The target was a globin from Gammaproteobacteria, a member of a family of helical, heme-binding proteins. Its site was a mostly helical surface on which a hydrophobic patch lay beside a stretch rich in positive charge.

Target sequence: MKEDISRVRLSYGRSIAKRDFLGRFYEIFLASSPEIARKFVNTDLEKQQELLAMSVNMVILFPQENKIAKNAVGRIRESHSRGGLNIEPHLYTLWVDSLVQAVSEHDPEFDEQLEASWRKVLQIAIDYIVGGY

The starting design was a helical minibinder of 81 residues: MTKEELRELIKEITAIALRKNAKVLRENFGLTDEEVKEFMADVLGMMTDYIYEAFSVGKDVKLSLEEIRKLVEEVYKKVFG

On the target, the hydrophobic patch included L51, M54, M58, L61, I68 and A72, and the basic stretch ran from R9 through R14 to K18. All structures and outcomes here were computed rather than measured, so scoring above or below another design refers only to predicted binding.

Step 1 made the swaps G45E and Y50H in the binder's second helix and scored about level with the start. G45 had offered target R9 only a backbone hydrogen bond, whereas E45 lay against it and formed a salt bridge. H50 gave up the tyrosine's hydrogen bond to target N57 for one to the backbone of G13, and binder N28 lost its bond to target K47. Gains and losses may have cancelled, and neither swap was kept.

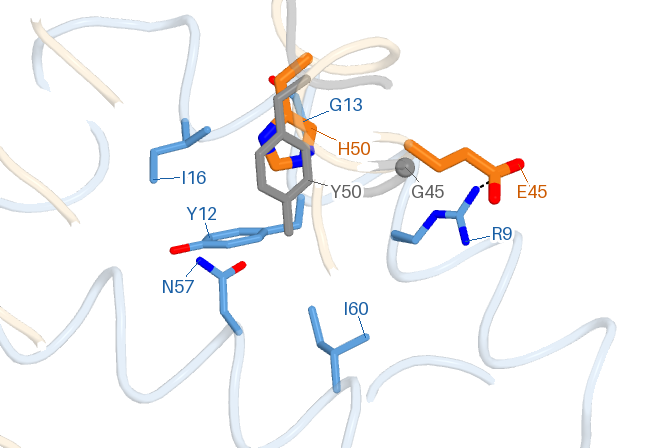
Y50H and G45E beside target R9, Y12, G13, I16 and N57, with old side chains in gray, new ones in orange and target residues in blue. Throughout, dashed lines are the polar contacts of just the one model drawn; the description keeps to bonds found in a majority of the models.

Step 2 combined K20R, F29Y and E53D, and it scored below the start. Binder K20 had paired with target E50, F29 had nestled against target M54, M58 and A72, and E53 had rested on target G13 and R14. The variant could not be placed reliably and was dropped. A hydroxyl at position 29 may have suited the hydrophobic patch poorly, but any of these conservative swaps could have been responsible.

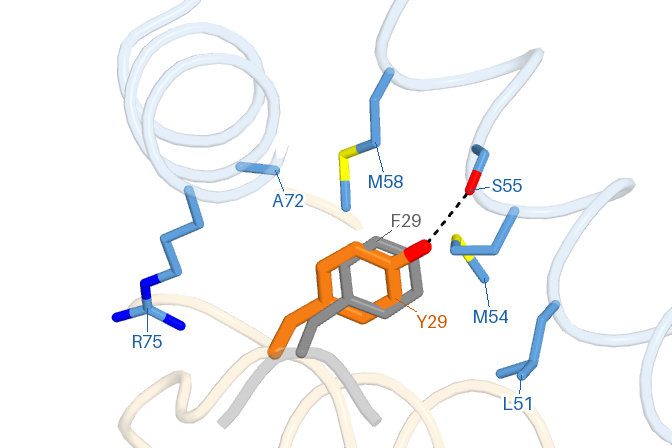
F29Y among target L51, M54, M58, A72 and R75.

In step 3, L25W, F39M and D49W scored far below the start and were discarded. No trustworthy pose emerged, leaving only the old contacts as clues. Binder L25 had touched target M54, F39 had spanned target M54, M58, L61 and I68, and D49 had formed a salt bridge with target R9. The swaps probably disturbed the hydrophobic fit while also removing a charge pair.

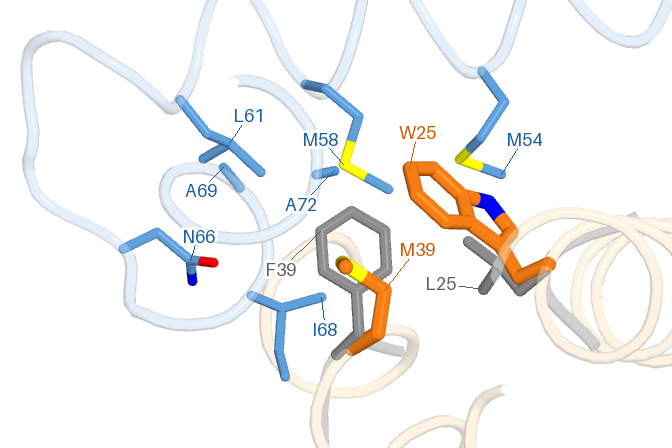
F39M and L25W, laid onto the earlier pose, near target M54, M58, L61 and I68.

Step 4 introduced G45D, D49E and R69K, which together scored above the start. D45 took over the salt bridge with target R9, while the longer E49 reached target R14, so each arginine now had an acidic partner. That arrangement plausibly explained the gain, since adding an acid at position 45 alongside D49 had brought no net benefit in step 1. Position 69, in the third helix, made no lasting target contact in either form. This became the best design so far.

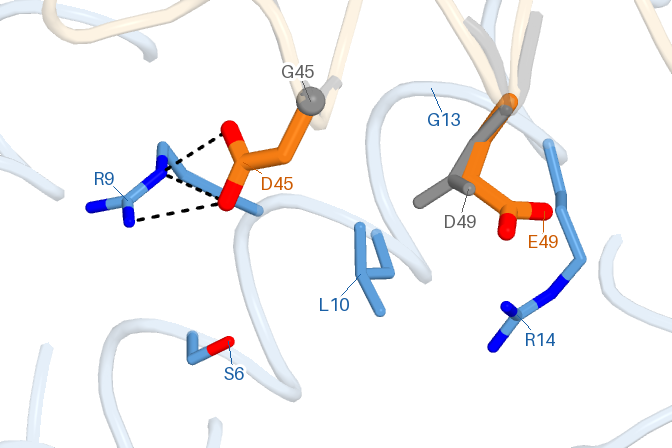
D49E and G45D near target R9, L10 and R14, with the old binder laid onto the new pose.

With D45G, V57I and G58E, step 5 scored below the best design so far. The restored glycine only grazed target R9, and binder E49 switched to R9, abandoning target R14. Loop positions 57 and 58 stayed clear of the target, so the likeliest cause was that a single acid could not serve both arginines. The step 4 design was retained.

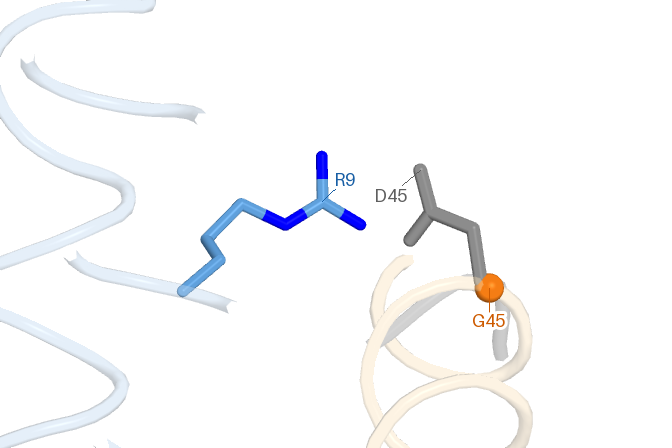
D45G beside target R9, with the old binder laid onto the new pose.

Step 6 paired D42T with K78E and scored above the step 4 design. D42 had hydrogen-bonded to target N66, whereas T42 leaned against target L61. Threonine is uncharged and carries a methyl group, which may have suited the edge of the hydrophobic patch. Position 78 had no stable target contact, although its charge reversal could have mattered at a distance. Both swaps were carried forward.

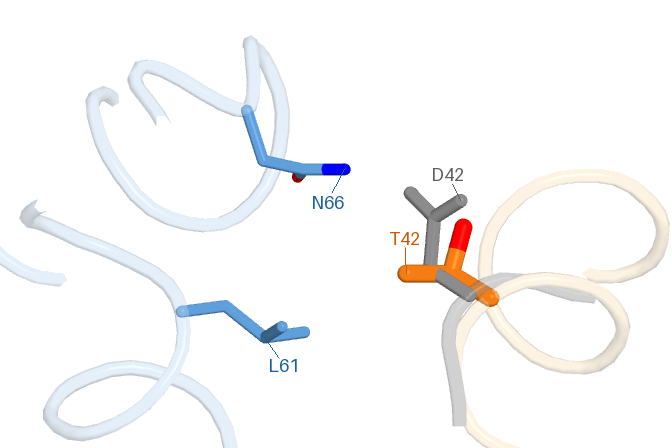
D42T near target L61 and N66.

The swaps of step 7, N28G and Y50E, left the score essentially unchanged. Glycine surrendered most of N28's contact with target L51, while glutamate covered target G13, I16 and A17 as the tyrosine had. Binder T42 also traded target L61 for a backbone hydrogen bond to R9. An aromatic ring therefore seemed dispensable at binder position 50, though one swap could have masked the other. Neither was adopted.

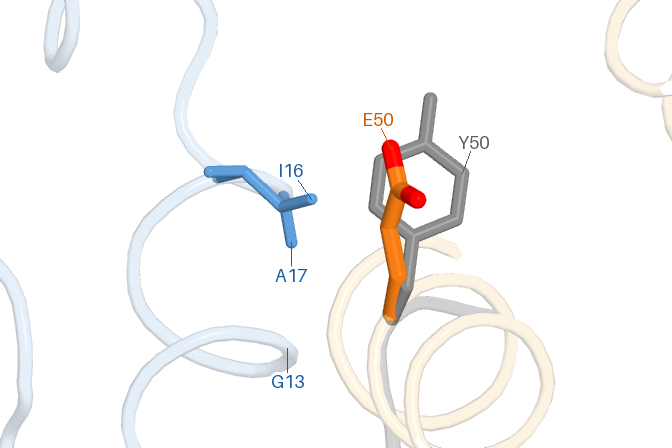
Y50E against target G13, I16 and A17.

Step 8 tried F29T and E53I and scored far below the best design so far, with no dependable pose. Threonine was probably too small to replace the ring of F29 against target M54, M58 and A72. Binder E53 had by now formed a salt bridge with target K18, which isoleucine could not reproduce. Either loss might have sufficed, and the pair was rejected.

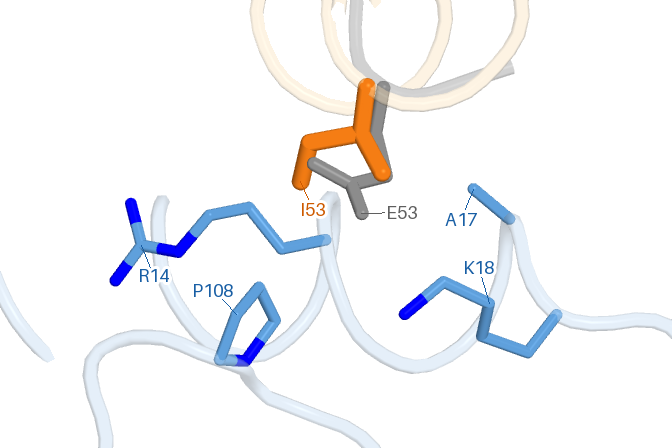
E53I, laid onto the earlier pose, near target R14, A17, K18 and P108.

Step 9 brought together N21D, V43N and Y50E, and the result scored above the step 6 design. V43 had only brushed target R9, N57 and L61, but N43 made a hydrogen bond to N57. Binder D21 still touched target M54, and binder E50 still covered target G13, I16 and A17. The new hydrogen bond and the extra negative charge near the basic stretch were both plausible contributors, and all three swaps were kept.

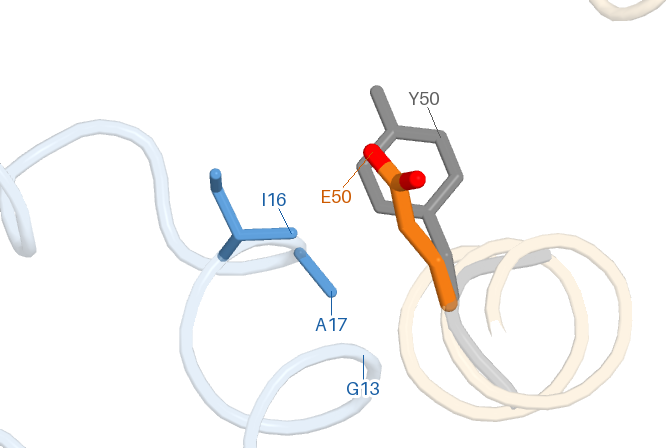
Y50E alongside target G13, I16 and A17.

In step 10, D45S and E50Y scored below this new design and were set aside. Serine lost the salt bridge to target R9 and scarcely reached L10, whereas tyrosine met the same target residues as the glutamate it replaced. The contacts thus pointed to position 45, as in step 5, although both swaps removed negative charge facing a positive surface.

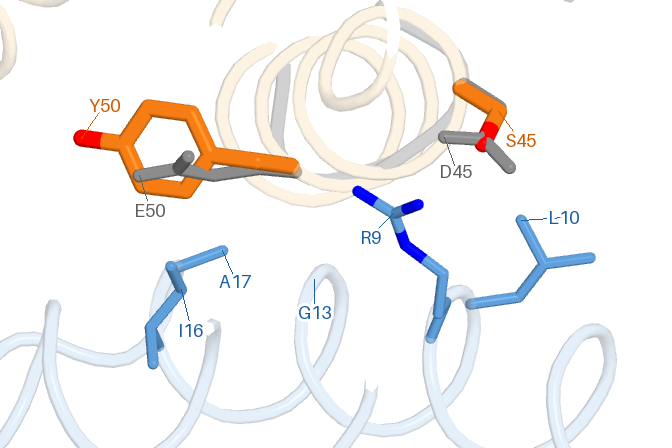
E50Y and D45S near target R9, L10, G13, I16 and A17.

Step 11 made L31R and E50F, scored far below the best design so far and was not kept. Binder L31, in a loop, had rested on target I68, where a charged arginine would probably be a poor substitute. Tyrosine had already fitted at binder position 50, so the size of phenylalanine alone was an unlikely explanation. Without a reliable pose, the cause remained uncertain.

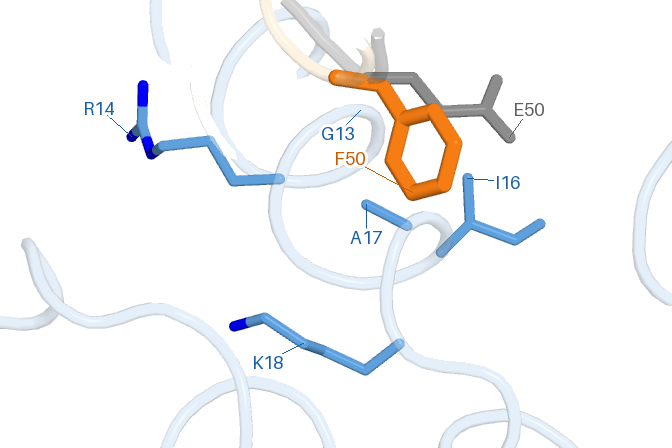
E50F, laid onto the earlier pose, beside target G13, R14, I16, A17 and K18.

The combination in step 12, N28L, F39Y and D45Q, scored far below the step 9 design and gave no credible pose. Binder N28 had touched target L51, and F39 had sat among target M54, N57, M58, L61 and I68. Tyrosine may have forced a hydroxyl into that largely nonpolar space, while glutamine removed the charge that had paired with target R9. None of the swaps was retained.

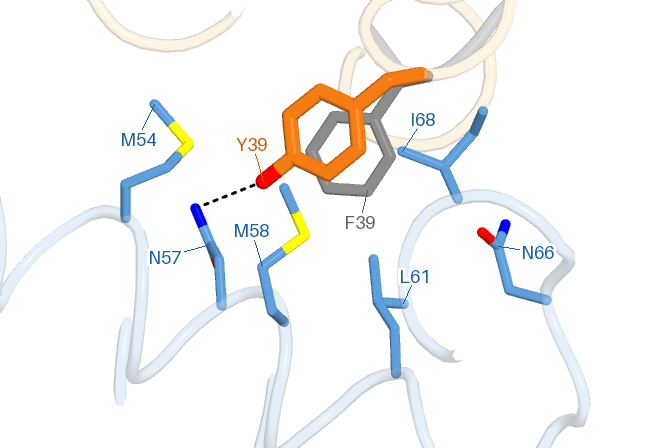
F39Y among target M54, N57, M58, L61 and I68.

Step 13 applied K20L, T42S and E49D and scored far below the best design so far. L20 lost the lysine's salt bridge with target E50, and S42 hydrogen-bonded to target N66 in place of the threonine's backbone bond to R9. The shorter D49 paired with target R9 instead of R14, and binder L31 came away from target I68. A new salt bridge between binder E35 and target R75 apparently could not offset these changes, and the variant was dropped.

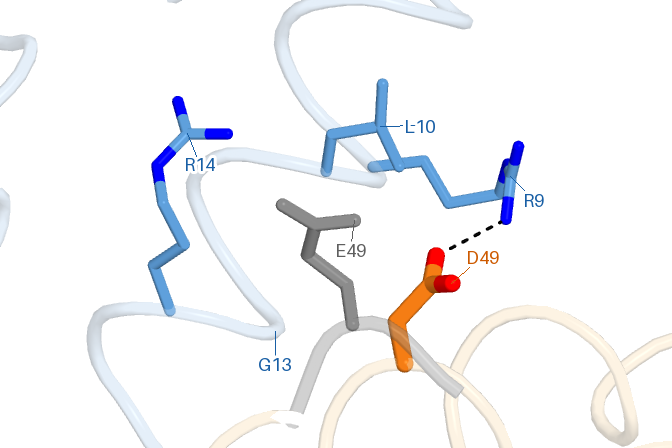
E49D near target R9, L10, G13 and R14.

With E35F and E53L, step 14 scored far below the step 9 design and was discarded. Binder E35 had made only glancing contact with target I68, but E53 had lain against target R14, A17 and P108 and paired with K18. The variant's placement was too uncertain to interpret. As in step 8, a hydrophobic residue at position 53 accompanied a large fall, which suggested a role for the acid without isolating it.

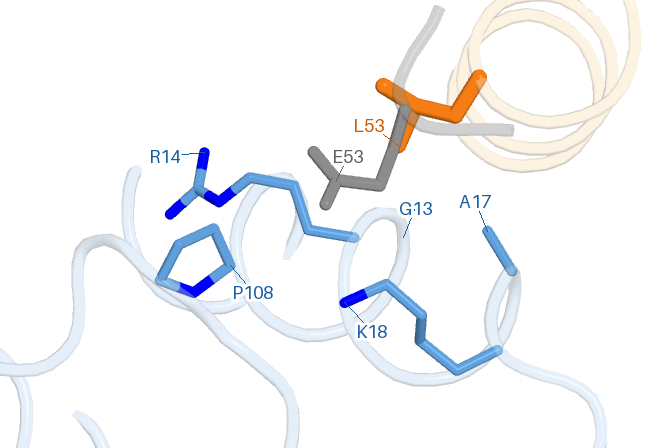
E53L near target R14, A17, K18 and P108.

Step 15 joined F29D to F39Y and scored far below the best design so far. Both phenylalanines had pressed against target M54 and M58, and the variant had no well-defined pose. Burying a carboxylate or hydroxyl without a partner costs favorable interactions with water, which may explain the result. Both phenylalanines stayed.

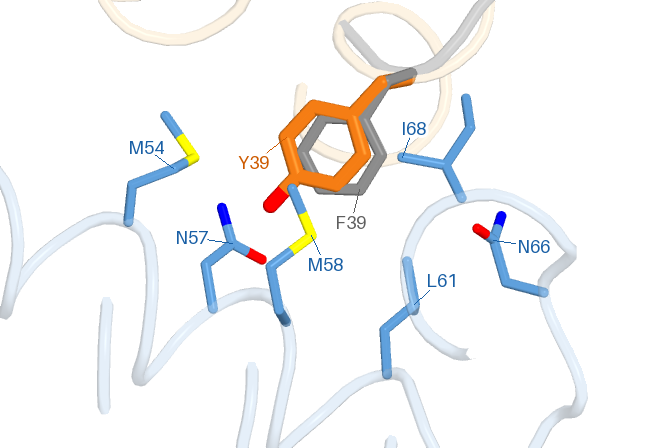
F39Y, laid onto the earlier pose, among target M54, N57, M58, L61 and I68.

Step 16 made A17I and I51M in the binder, scored above the step 9 design and was kept. Neither position held a steady contact with the target before or after, so the contacts did not explain the gain. Altered packing within the binder was one possibility.

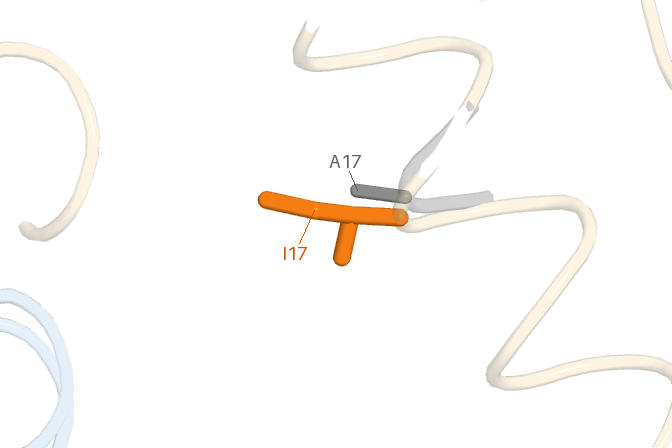
A17I in the binder, with no target residue close enough to be drawn.

The step 16 design was the best overall, scoring far above the start with a confidently predicted interface. It carried A17I, N21D, D42T, V43N, G45D, D49E, Y50E, I51M, R69K and K78E.

Final sequence: MTKEELRELIKEITAIILRKDAKVLRENFGLTDEEVKEFMATNLDMMTEEMYEAFSVGKDVKLSLEEIKKLVEEVYKEVFG

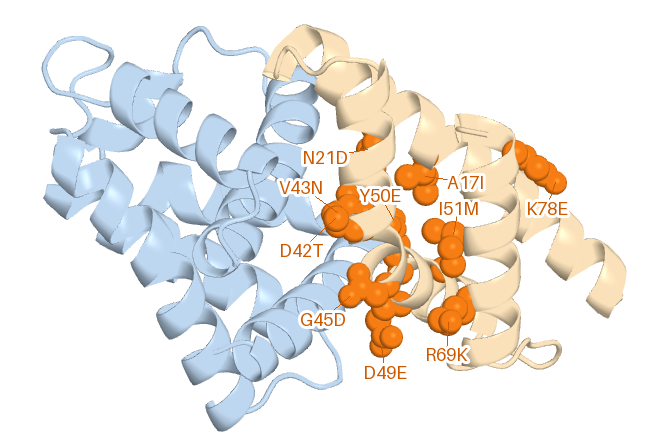
The whole final complex, with the target in pale blue, the binder in pale orange and the side chains that differ from the start as orange spheres.

Against this target, the predictions favored a hydrophobic anchor beside a row of acids. Binder F29 and F39 formed the anchor around target M54 and M58, supported by V24, L25 and L31. Along the second helix, D45 paired with target R9, E49 had the length to reach target R14, and E53 paired with target K18. The favored design also had threonine at position 42, an asparagine at 43 that hydrogen-bonded to target N57, and glutamate at 50.

Because swaps always came in groups, the lessons for single positions remained inferences. The predictions disfavored variants that replaced either phenylalanine, even with tyrosine, put a charge at position 31, removed the acid at 45 or 53, or shortened E49 while giving up K20 and T42. They favored keeping the anchor nonpolar and giving each of target R9, R14 and K18 an acidic partner of its own.